The target is a C2 domain-containing protein from Euteleostomi, possibly just one domain of it.

Target sequence: MHTHTRPGQSVRSRSLRSTRSLPCGAPVTVVKMTPLSFLPRTRIVKYLGIINMFFIRETTSLREEGGVSGFLHSFIAEVFAMVRAHVAALGGNAVVSYSMKECVFMENPNKNQAQCLINVSGDAVIFVRESDQEAIPPLITSGQTSTTGADGTT

Starting minibinder sequence: DKKIVFDDDDDIEIYEGDNGTIYLTLEKELNKEEIKKLLEILFEFIRENRHGDFDFLFFFFKKFLK

Computed backbone of the complex, before any changes:
């Protein structure tokens, strides 16, 4: 009998009724997102691959959503949450080189409508913090380091 | 929810998020022609699944991809 040993989705909150707002989405995972190609004071131990995501959100209730500002704020927040969820599902804990490649917005106030496309990309990775390392991986050359290069202390 | 043939590479799964958000994921960067093809596929998917005033999105993409 196979029991699900995948921990990736173990935290199932009960907010199924209002899944659209994620009020309890209990995002236990801390997926970091940065435009930098690295995370300060960390070491990337695995590169999981390129992520490239396209999001489209449309509304016919623009004024009810707080106008352009409310619509965009809500949409961008959803984009962040979904990118984090996707990376977590890949087994990653960060996105580096996160970039919003495109953000194209159009409104039609006469019809109370708005449409927006967001394209984001980045590299999903697994990192460890240097302060939290258990063992130092460079045990391969535990002897000498710099092949006797001049030590440069002058 | 739906798999769509994008290219000879693979299927594309289109998901629906909250508040009418539609999204998809790819494992590679796309050039401009591939993006254009992808957006046309997305537009057709939206039109088939959301029968309404979504033709504005198509005009938008054509302008974006000139």
């Amino acid at each position: 009998m196979h029991t699900h040993t995948r921990p990736g989705q173990s935290v199932r909150s009960r907010s199924l009724r209002s899944t659209r707002s994620l009020p309890c989405g209990a995002p236990v995972t801390v997926v970091k997102m940065t435009p930098l190609s690295f995370l300060p004071r960390t070491r990337i131990v695995k590169y999981l691959g390129i992520i490239n995501m396209f999001f489209i959100r449309e509304t016919t209730s623009l004024r009810e959503e707080g106008g352009v500002s409310g619509f965009l704020h809500s949409f961008i927040a959803e984009v962040f949450a979904m990118v984090r969820a996707h990376v977590a599902a890949l087994g990653g804990n960060a996105v580096v080189s996160y970039s919003m490649k495109e953000c194209v917005f159009m409104e039609n106030p006469n019809k109370n409508q708005a449409q927006c496309l967001i394209n984001v990309s980045g590299d999903a990775v697994i990192f460890v913090r240097e302060s939290d390392q258990e063992a130092i991986p460079p045990l391969i050359t535990s002897g000498q380091t710099s092949t006797t290069g001049a030590d440069g202390t002058t | 929810d739906k798999k769509i043939v994008f290219d000879d590479d693979d299927d594309i799964e289109i998901y629906e998020g909250d508040n009418g958000t539609i999204y998809l994921t790819l494992e590679k960067e796309l050039n401009k022609e591939e993006i254009k093809k992808l957006l046309e596929i997305l537009f057709e998917f939206i039109r088939e699944n959301r029968h309404g005033d979504f033709d504005f999105l198509f005009f938008f993409f054509k302008k974006f991809l000139k």

All structures here were computed, and every statement about binding rests on a prediction of the interface rather than a measurement.

Trial 1 changed T to V at position 25 and F to V at position 54, and the design was predicted to bind worse than the starting reference. On the binder's fourth strand, V25 lay against target M53 and H86 just as threonine had. In the second helix, the phenylalanine had rested on target E58, whereas the shorter valine found no steady partner, and the pose shifted. That lost reach may explain the result, though neither change was tested alone.

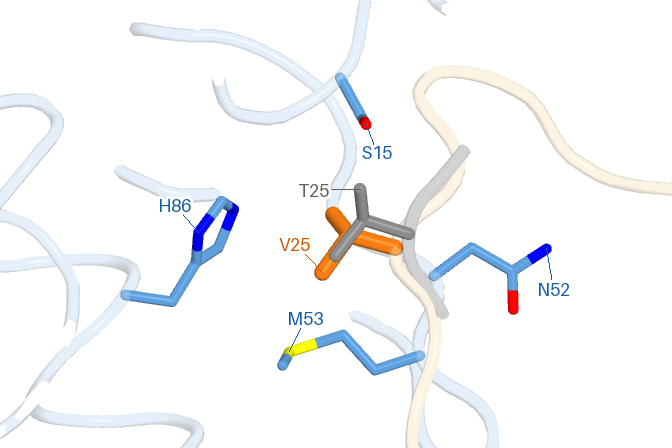
T to V at position 25 near target N52, M53 and H86, with the old side chain gray, the new one orange and target residues blue. Only one of the repeated predictions is pictured each time, with dashes for its possible hydrogen bonds; the description keeps to bonds found in a majority of the models.

Trial 2 changed L to D at position 38 and L to S at position 42. Predicted binding was far worse, and the binder could not be placed reliably. These leucines of the first helix had covered target F54 and I56, respectively. Small polar or charged groups are poor partners for such a greasy patch, and they may also have weakened the binder's core.

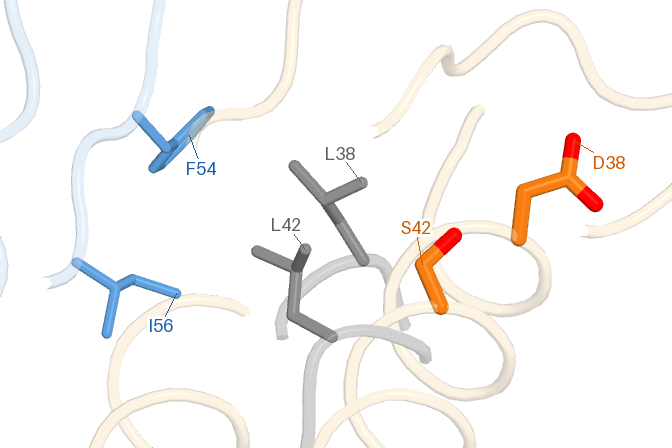
L to D at position 38 and L to S at position 42, with target F54 and I56.

In trial 3, L to Q at position 26 and F to L at position 56 gave a design predicted to bind worse. Binder Q26 kept the fourth strand's backbone hydrogen bond to target N52 but lost the leucine's packing against N52 and F54. In the second helix, L56 still touched target Q115 and exchanged Q113 for A114. The lost nonpolar cover at position 26 is a plausible cause, since backbone pairing survived.

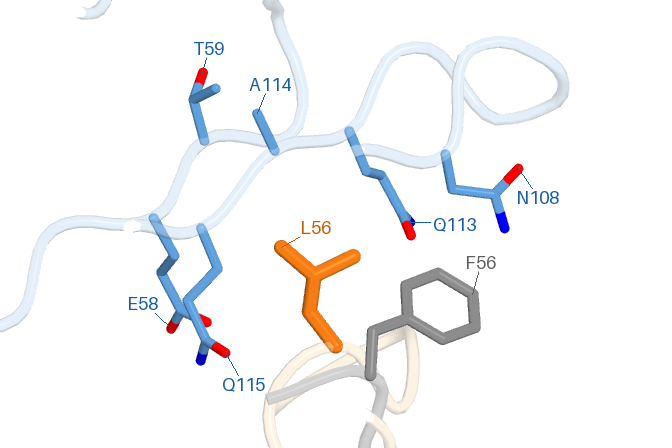
F to L at position 56, near target Q113, A114 and Q115.

Trial 4 combined G to S at position 20 with T to I at position 25, and was predicted to bind far worse. The loop glycine had only grazed target I56, R57 and E58, while serine settled against E58. Binder I25 retained target M53 and H86. These contacts do not explain the drop, though the loop may have needed glycine's backbone freedom.

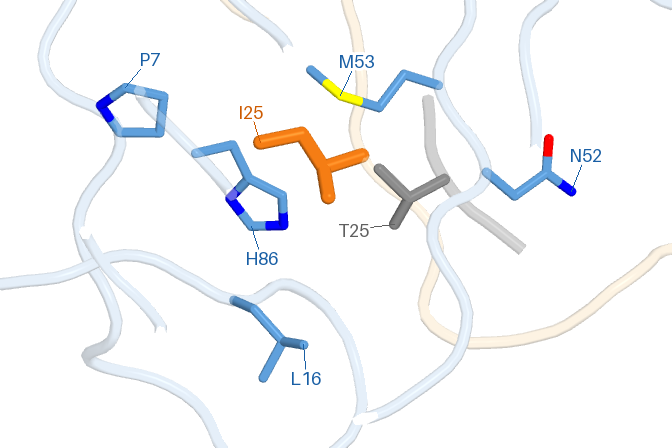
T to I at position 25, beside target M53 and H86.

With L to F at position 42 and F to I at position 60, trial 5 was predicted to bind worse. Binder F42 reached target F54 as well as I56. In the second helix, I60 kept target V104 but traded M106 for L117. The pose moved, bringing binder F56 onto target C116 and taking binder F54 off target E58. Extra bulk at position 42 may have displaced the binder, but either change could be responsible.

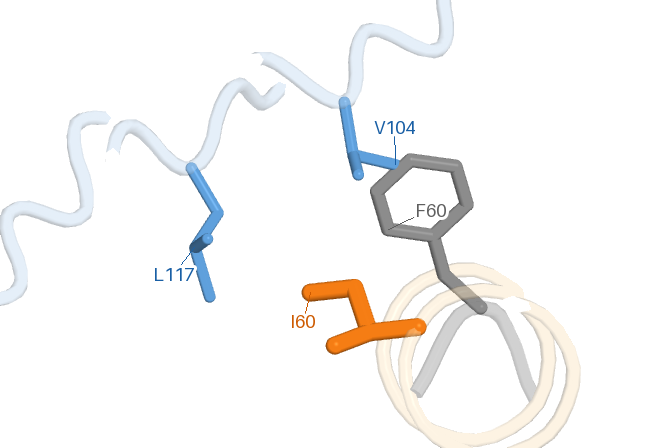
F to I at position 60, with target V104 and L117.

Trial 6 changed only F to M at position 60, leaving predicted binding about the same. In a shifted pose, methionine held target M106 and let go of V104. An aromatic ring was apparently dispensable here, but the reference stayed as it was.

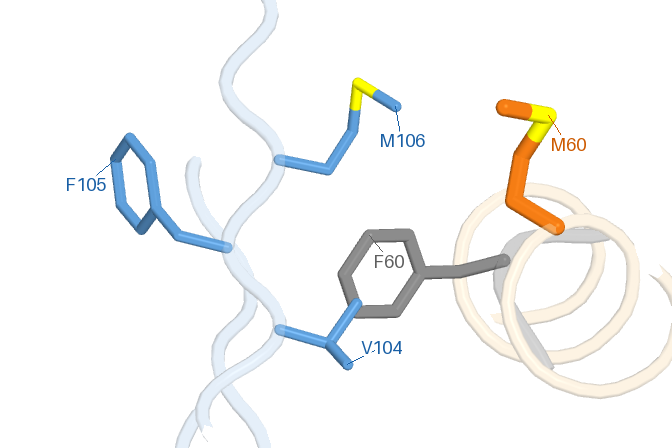
F to M at position 60, near target V104, F105 and M106.

Trial 7, F to M at position 56, was predicted to bind better and became the reference. The phenylalanine had touched target Q113 and Q115. Methionine kept both, extended to M106, E107 and N108, and its backbone hydrogen-bonded to Q115. As the pose adjusted, binder L57 gained target V104, M106 and C116, while binder F64 left E102. A flexible, unbranched chain probably followed this surface more closely than a rigid ring or the branched leucine of trial 3.

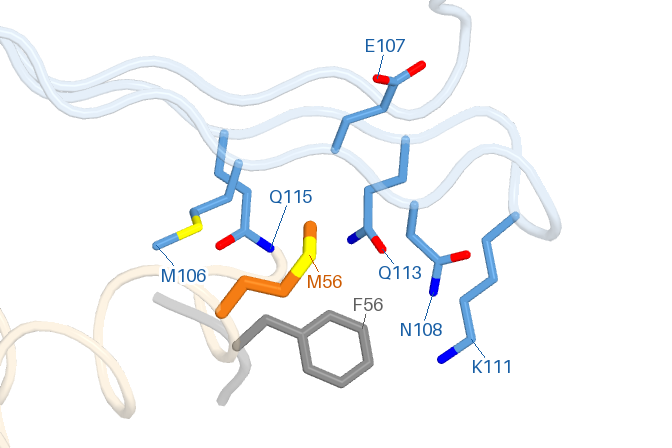
F to M at position 56, among target M106, E107, N108, Q113 and Q115.

In trial 8, N to S at position 19 made predicted binding worse. This loop asparagine had leaned on target R57, which the shorter serine scarcely reached. The pose changed, and binder L57 lost target V104 and C116. The contact with R57 may have helped steady the binder.

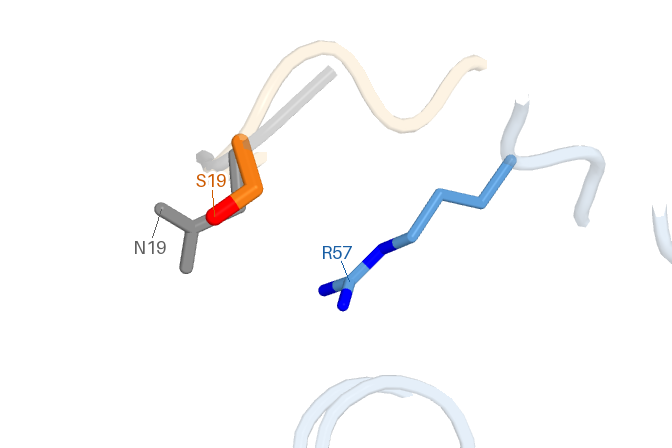
N to S at position 19, beside target R57.

Trial 9 made two changes, Y to R at position 23 and F to I at position 54. The design was predicted to bind far worse, with no dependable placement on the target. The tyrosine, on the fourth strand, had lain across target M53, F55 and M82, a hydrophobic surface ill suited to a charged arginine. Binder F54 had touched target I56, R57, E58 and Q115 in the reference. Both losses could have mattered.

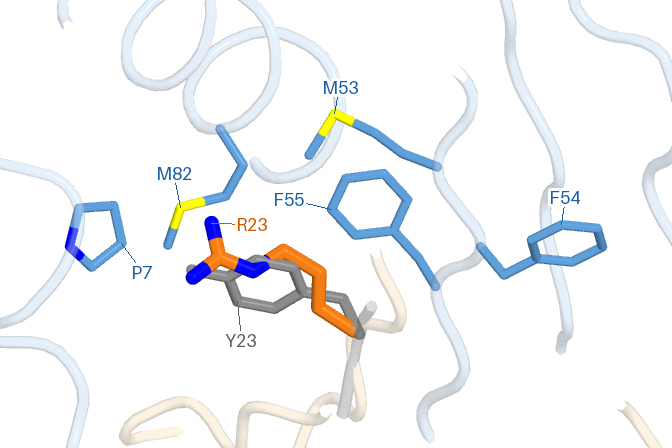
Y to R at position 23, laid onto the earlier pose near target M53, F55 and M82.

Trial 10 changed L to V at position 24, and predicted binding hardly moved. Valine, which suits strands, preserved both the backbone pairing and the packing with target F54. The pose shifted: binder D53 gained a salt bridge to target K111 and binder L39 reached L117, while binder E29 left target I50 and binder L57 left V104 and C116. Gains and losses may have cancelled, and the change was not kept.

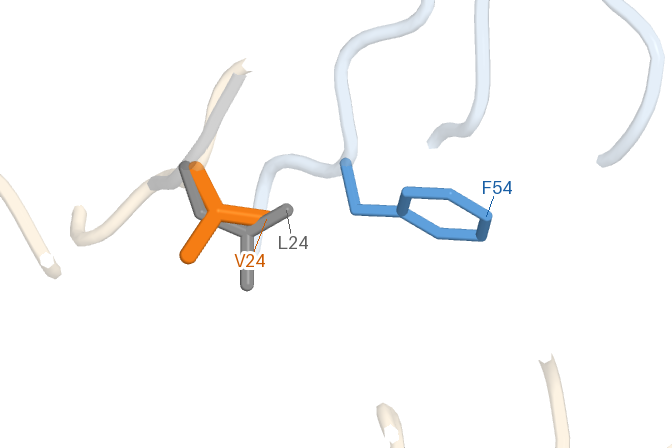
L to V at position 24, against target F54.

Trial 11 paired G to F at position 52 with F to M at position 60. The pair was predicted to bind better and became the reference. Where the loop glycine had merely brushed target E58, the new ring rested on I56, E58 and Q115. Binder M60 kept target V104 and M106 and added I56, Q115, C116 and L117. In the altered pose, binder F61 and K63 gained target I56 and V104, respectively, although binder F54 left E58 and Q115. The two side chains probably filled the interface more completely. Methionine had been neutral in trial 6, but that was before the change at position 56, so the credit cannot be divided.

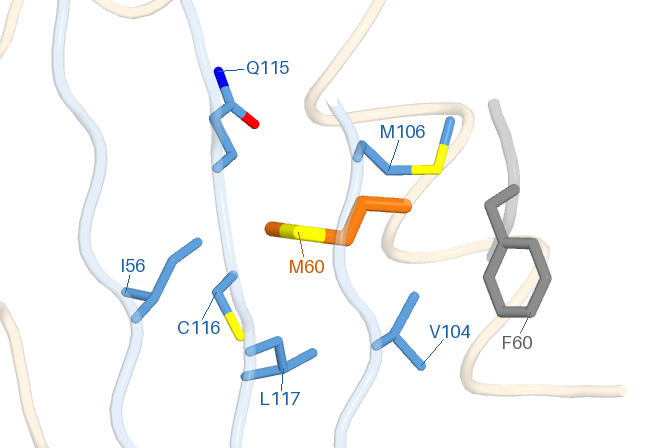
F to M at position 60, among target I56, V104, M106, Q115, C116 and L117.

In trial 12, L to Q at position 57 and F to W at position 61 left the design predicted to bind far worse. Position 57 lost its backbone hydrogen bond to target Q115. The phenylalanine had sat on target I56 and L117, but tryptophan made no lasting contact, and binder F52 came away from I56 and Q115. A polar residue and a larger ring together may have unseated the second helix.

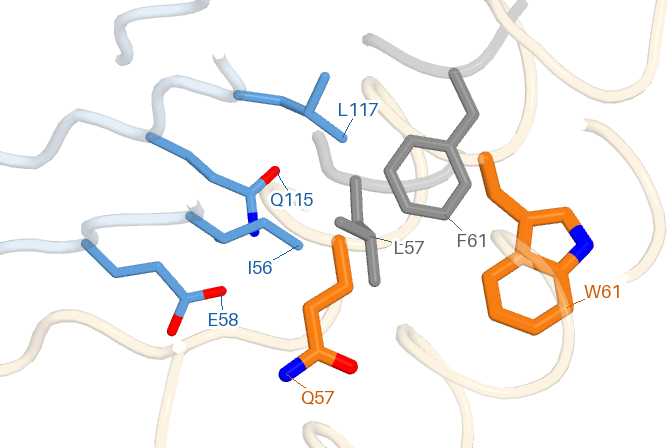
L to Q at position 57 and F to W at position 61, with target I56, E58, Q115 and L117.

Trial 13 changed L to G at position 38. Binding was predicted to be far worse, and no trustworthy pose emerged. Glycine removed the side chain that had met target F54, and it also tends to destabilize helices. This single change, in line with trial 2, suggested that position 38 needed a substantial hydrophobic residue.

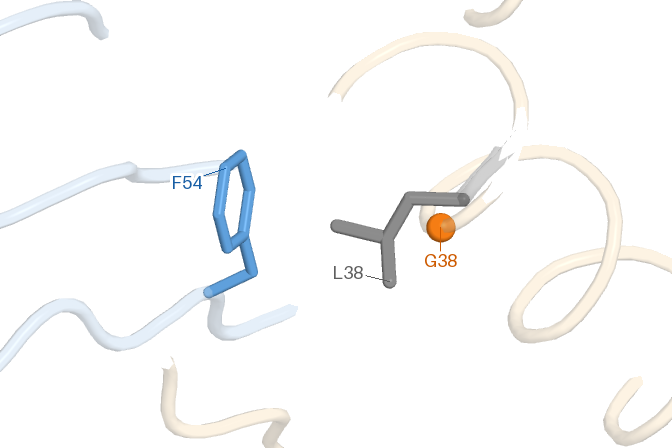
L to G at position 38, laid onto the earlier pose beside target F54.

Trial 14, with L to I at position 24 and M to L at position 60, was predicted to bind far worse. Binder I24 kept its pairing and packing with target F54, but L60 held none of methionine's contacts. The pose shifted, binder I22 and I46 left target I56, and binder D53 lost its backbone hydrogen bond to Q115. Position 60 seems the likelier cause: branched aliphatic residues there, as in trial 5, may fit poorly.

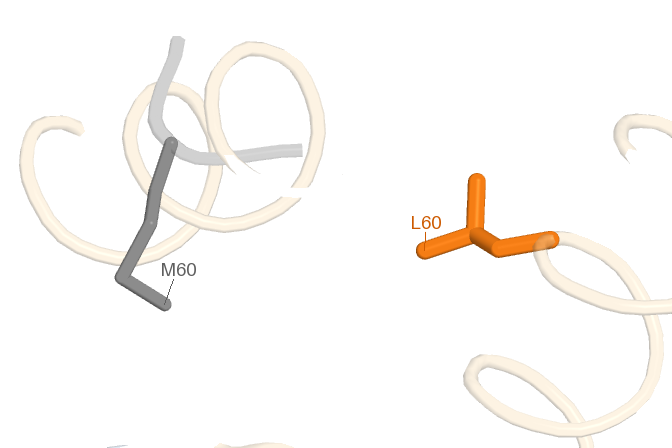
M to L at position 60, with no target residue close enough to be drawn.

For trial 15, the changes were Y to R at position 15 and L to F at position 30, and the prediction was far worse binding. Position 15, on the third strand, had no steady target contact before or after. The loop leucine had touched target F54, which phenylalanine failed to do. In the shifted pose, binder L38 also lost target F54, though L39 gained it, and binder K28 lost its backbone hydrogen bond to N52. The bulkier ring may have disturbed this cluster, although an effect of arginine on the fold cannot be excluded.

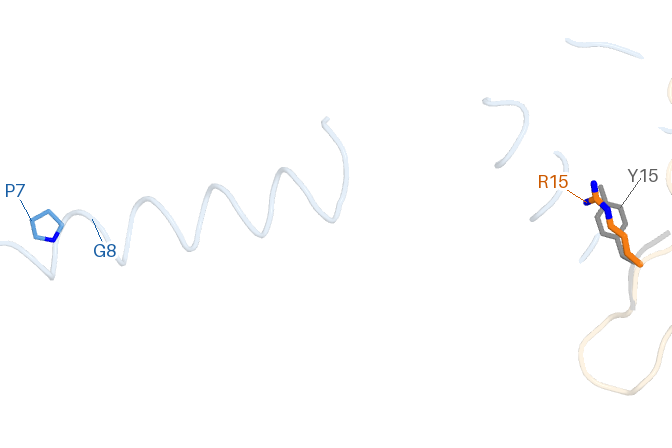
Y to R at position 15, near target P7 and G8.

Trial 16 changed D to E at position 18 and R to Y at position 50. Predicted to bind better, it became the reference. Binder E18, on the third strand, gained a backbone hydrogen bond to target E78, where aspartate had made no steady contact. Loop position 50 had no lasting target partner in either form. Elsewhere, binder D53 gained a backbone hydrogen bond to target E58, and binder L42 met target I56 as I22 and I46 stopped packing against it. The benefit may have come from small backbone adjustments, and neither change can be singled out.

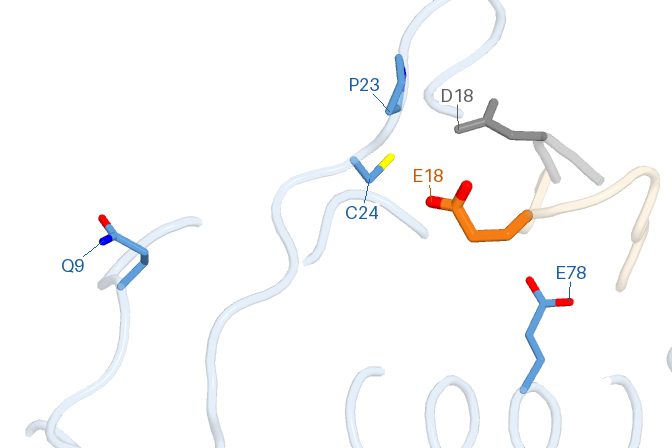
D to E at position 18, near target Q9, P23, C24 and E78.

Trial 17, I to L at position 35, was predicted to bind about as well as the reference. This first-helix residue went from skimming target F54 to resting on it, while binder L30 lost that contact. One hydrophobic partner seemingly replaced another, and the change was not kept.

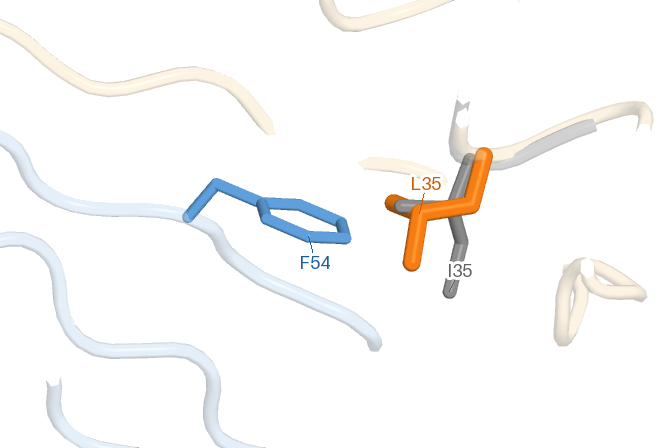
I to L at position 35, beside target F54.

The best design was that of trial 16, predicted to bind far better than the start. It carried E18, Y50, F52, M56 and M60.

Final sequence: DKKIVFDDDDDIEIYEGENGTIYLTLEKELNKEEIKKLLEILFEFIRENYHFDFDMLFFMFKKFLK

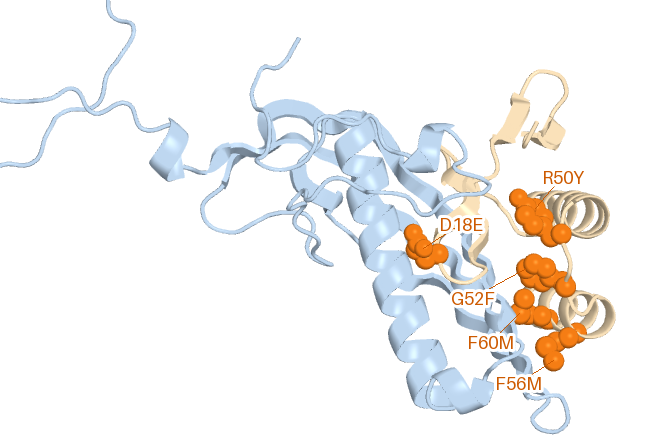
The final complex, with the target pale blue, the binder pale orange and the side chains that differ from the start as orange spheres.

The predictions favored a binder whose strand residues I22, L24 and L26 paired backbone to backbone with target I56, F54 and N52. Hydrophobic side chains surrounded that pairing. Binder Y23 covered target M53, F55 and M82, binder leucines 24, 26, 30 and 38 gathered around target F54, and binder L42, F52 and F61 met target I56. Valine was tolerated at position 24. At the polar margins, the preferred design had N19, along with hydrogen bonds from binder E18 and T21 to target E78 and from binder D53 and L57 to target Q115.

On the target strands running from V104 to L117, the predictions favored flexible methionines at binder positions 56 and 60, supported by phenylalanines at 61 and 64. They argued against stripping the side chain from position 38 or shortening 19. Less certainly, because these changes came in pairs, they also disfavored polar or charged residues at 23, 26, 38, 42 and 57, branched aliphatic ones at 54, 56 and 60, bulkier rings at 30, 42 and 61, and replacing G20 or T25.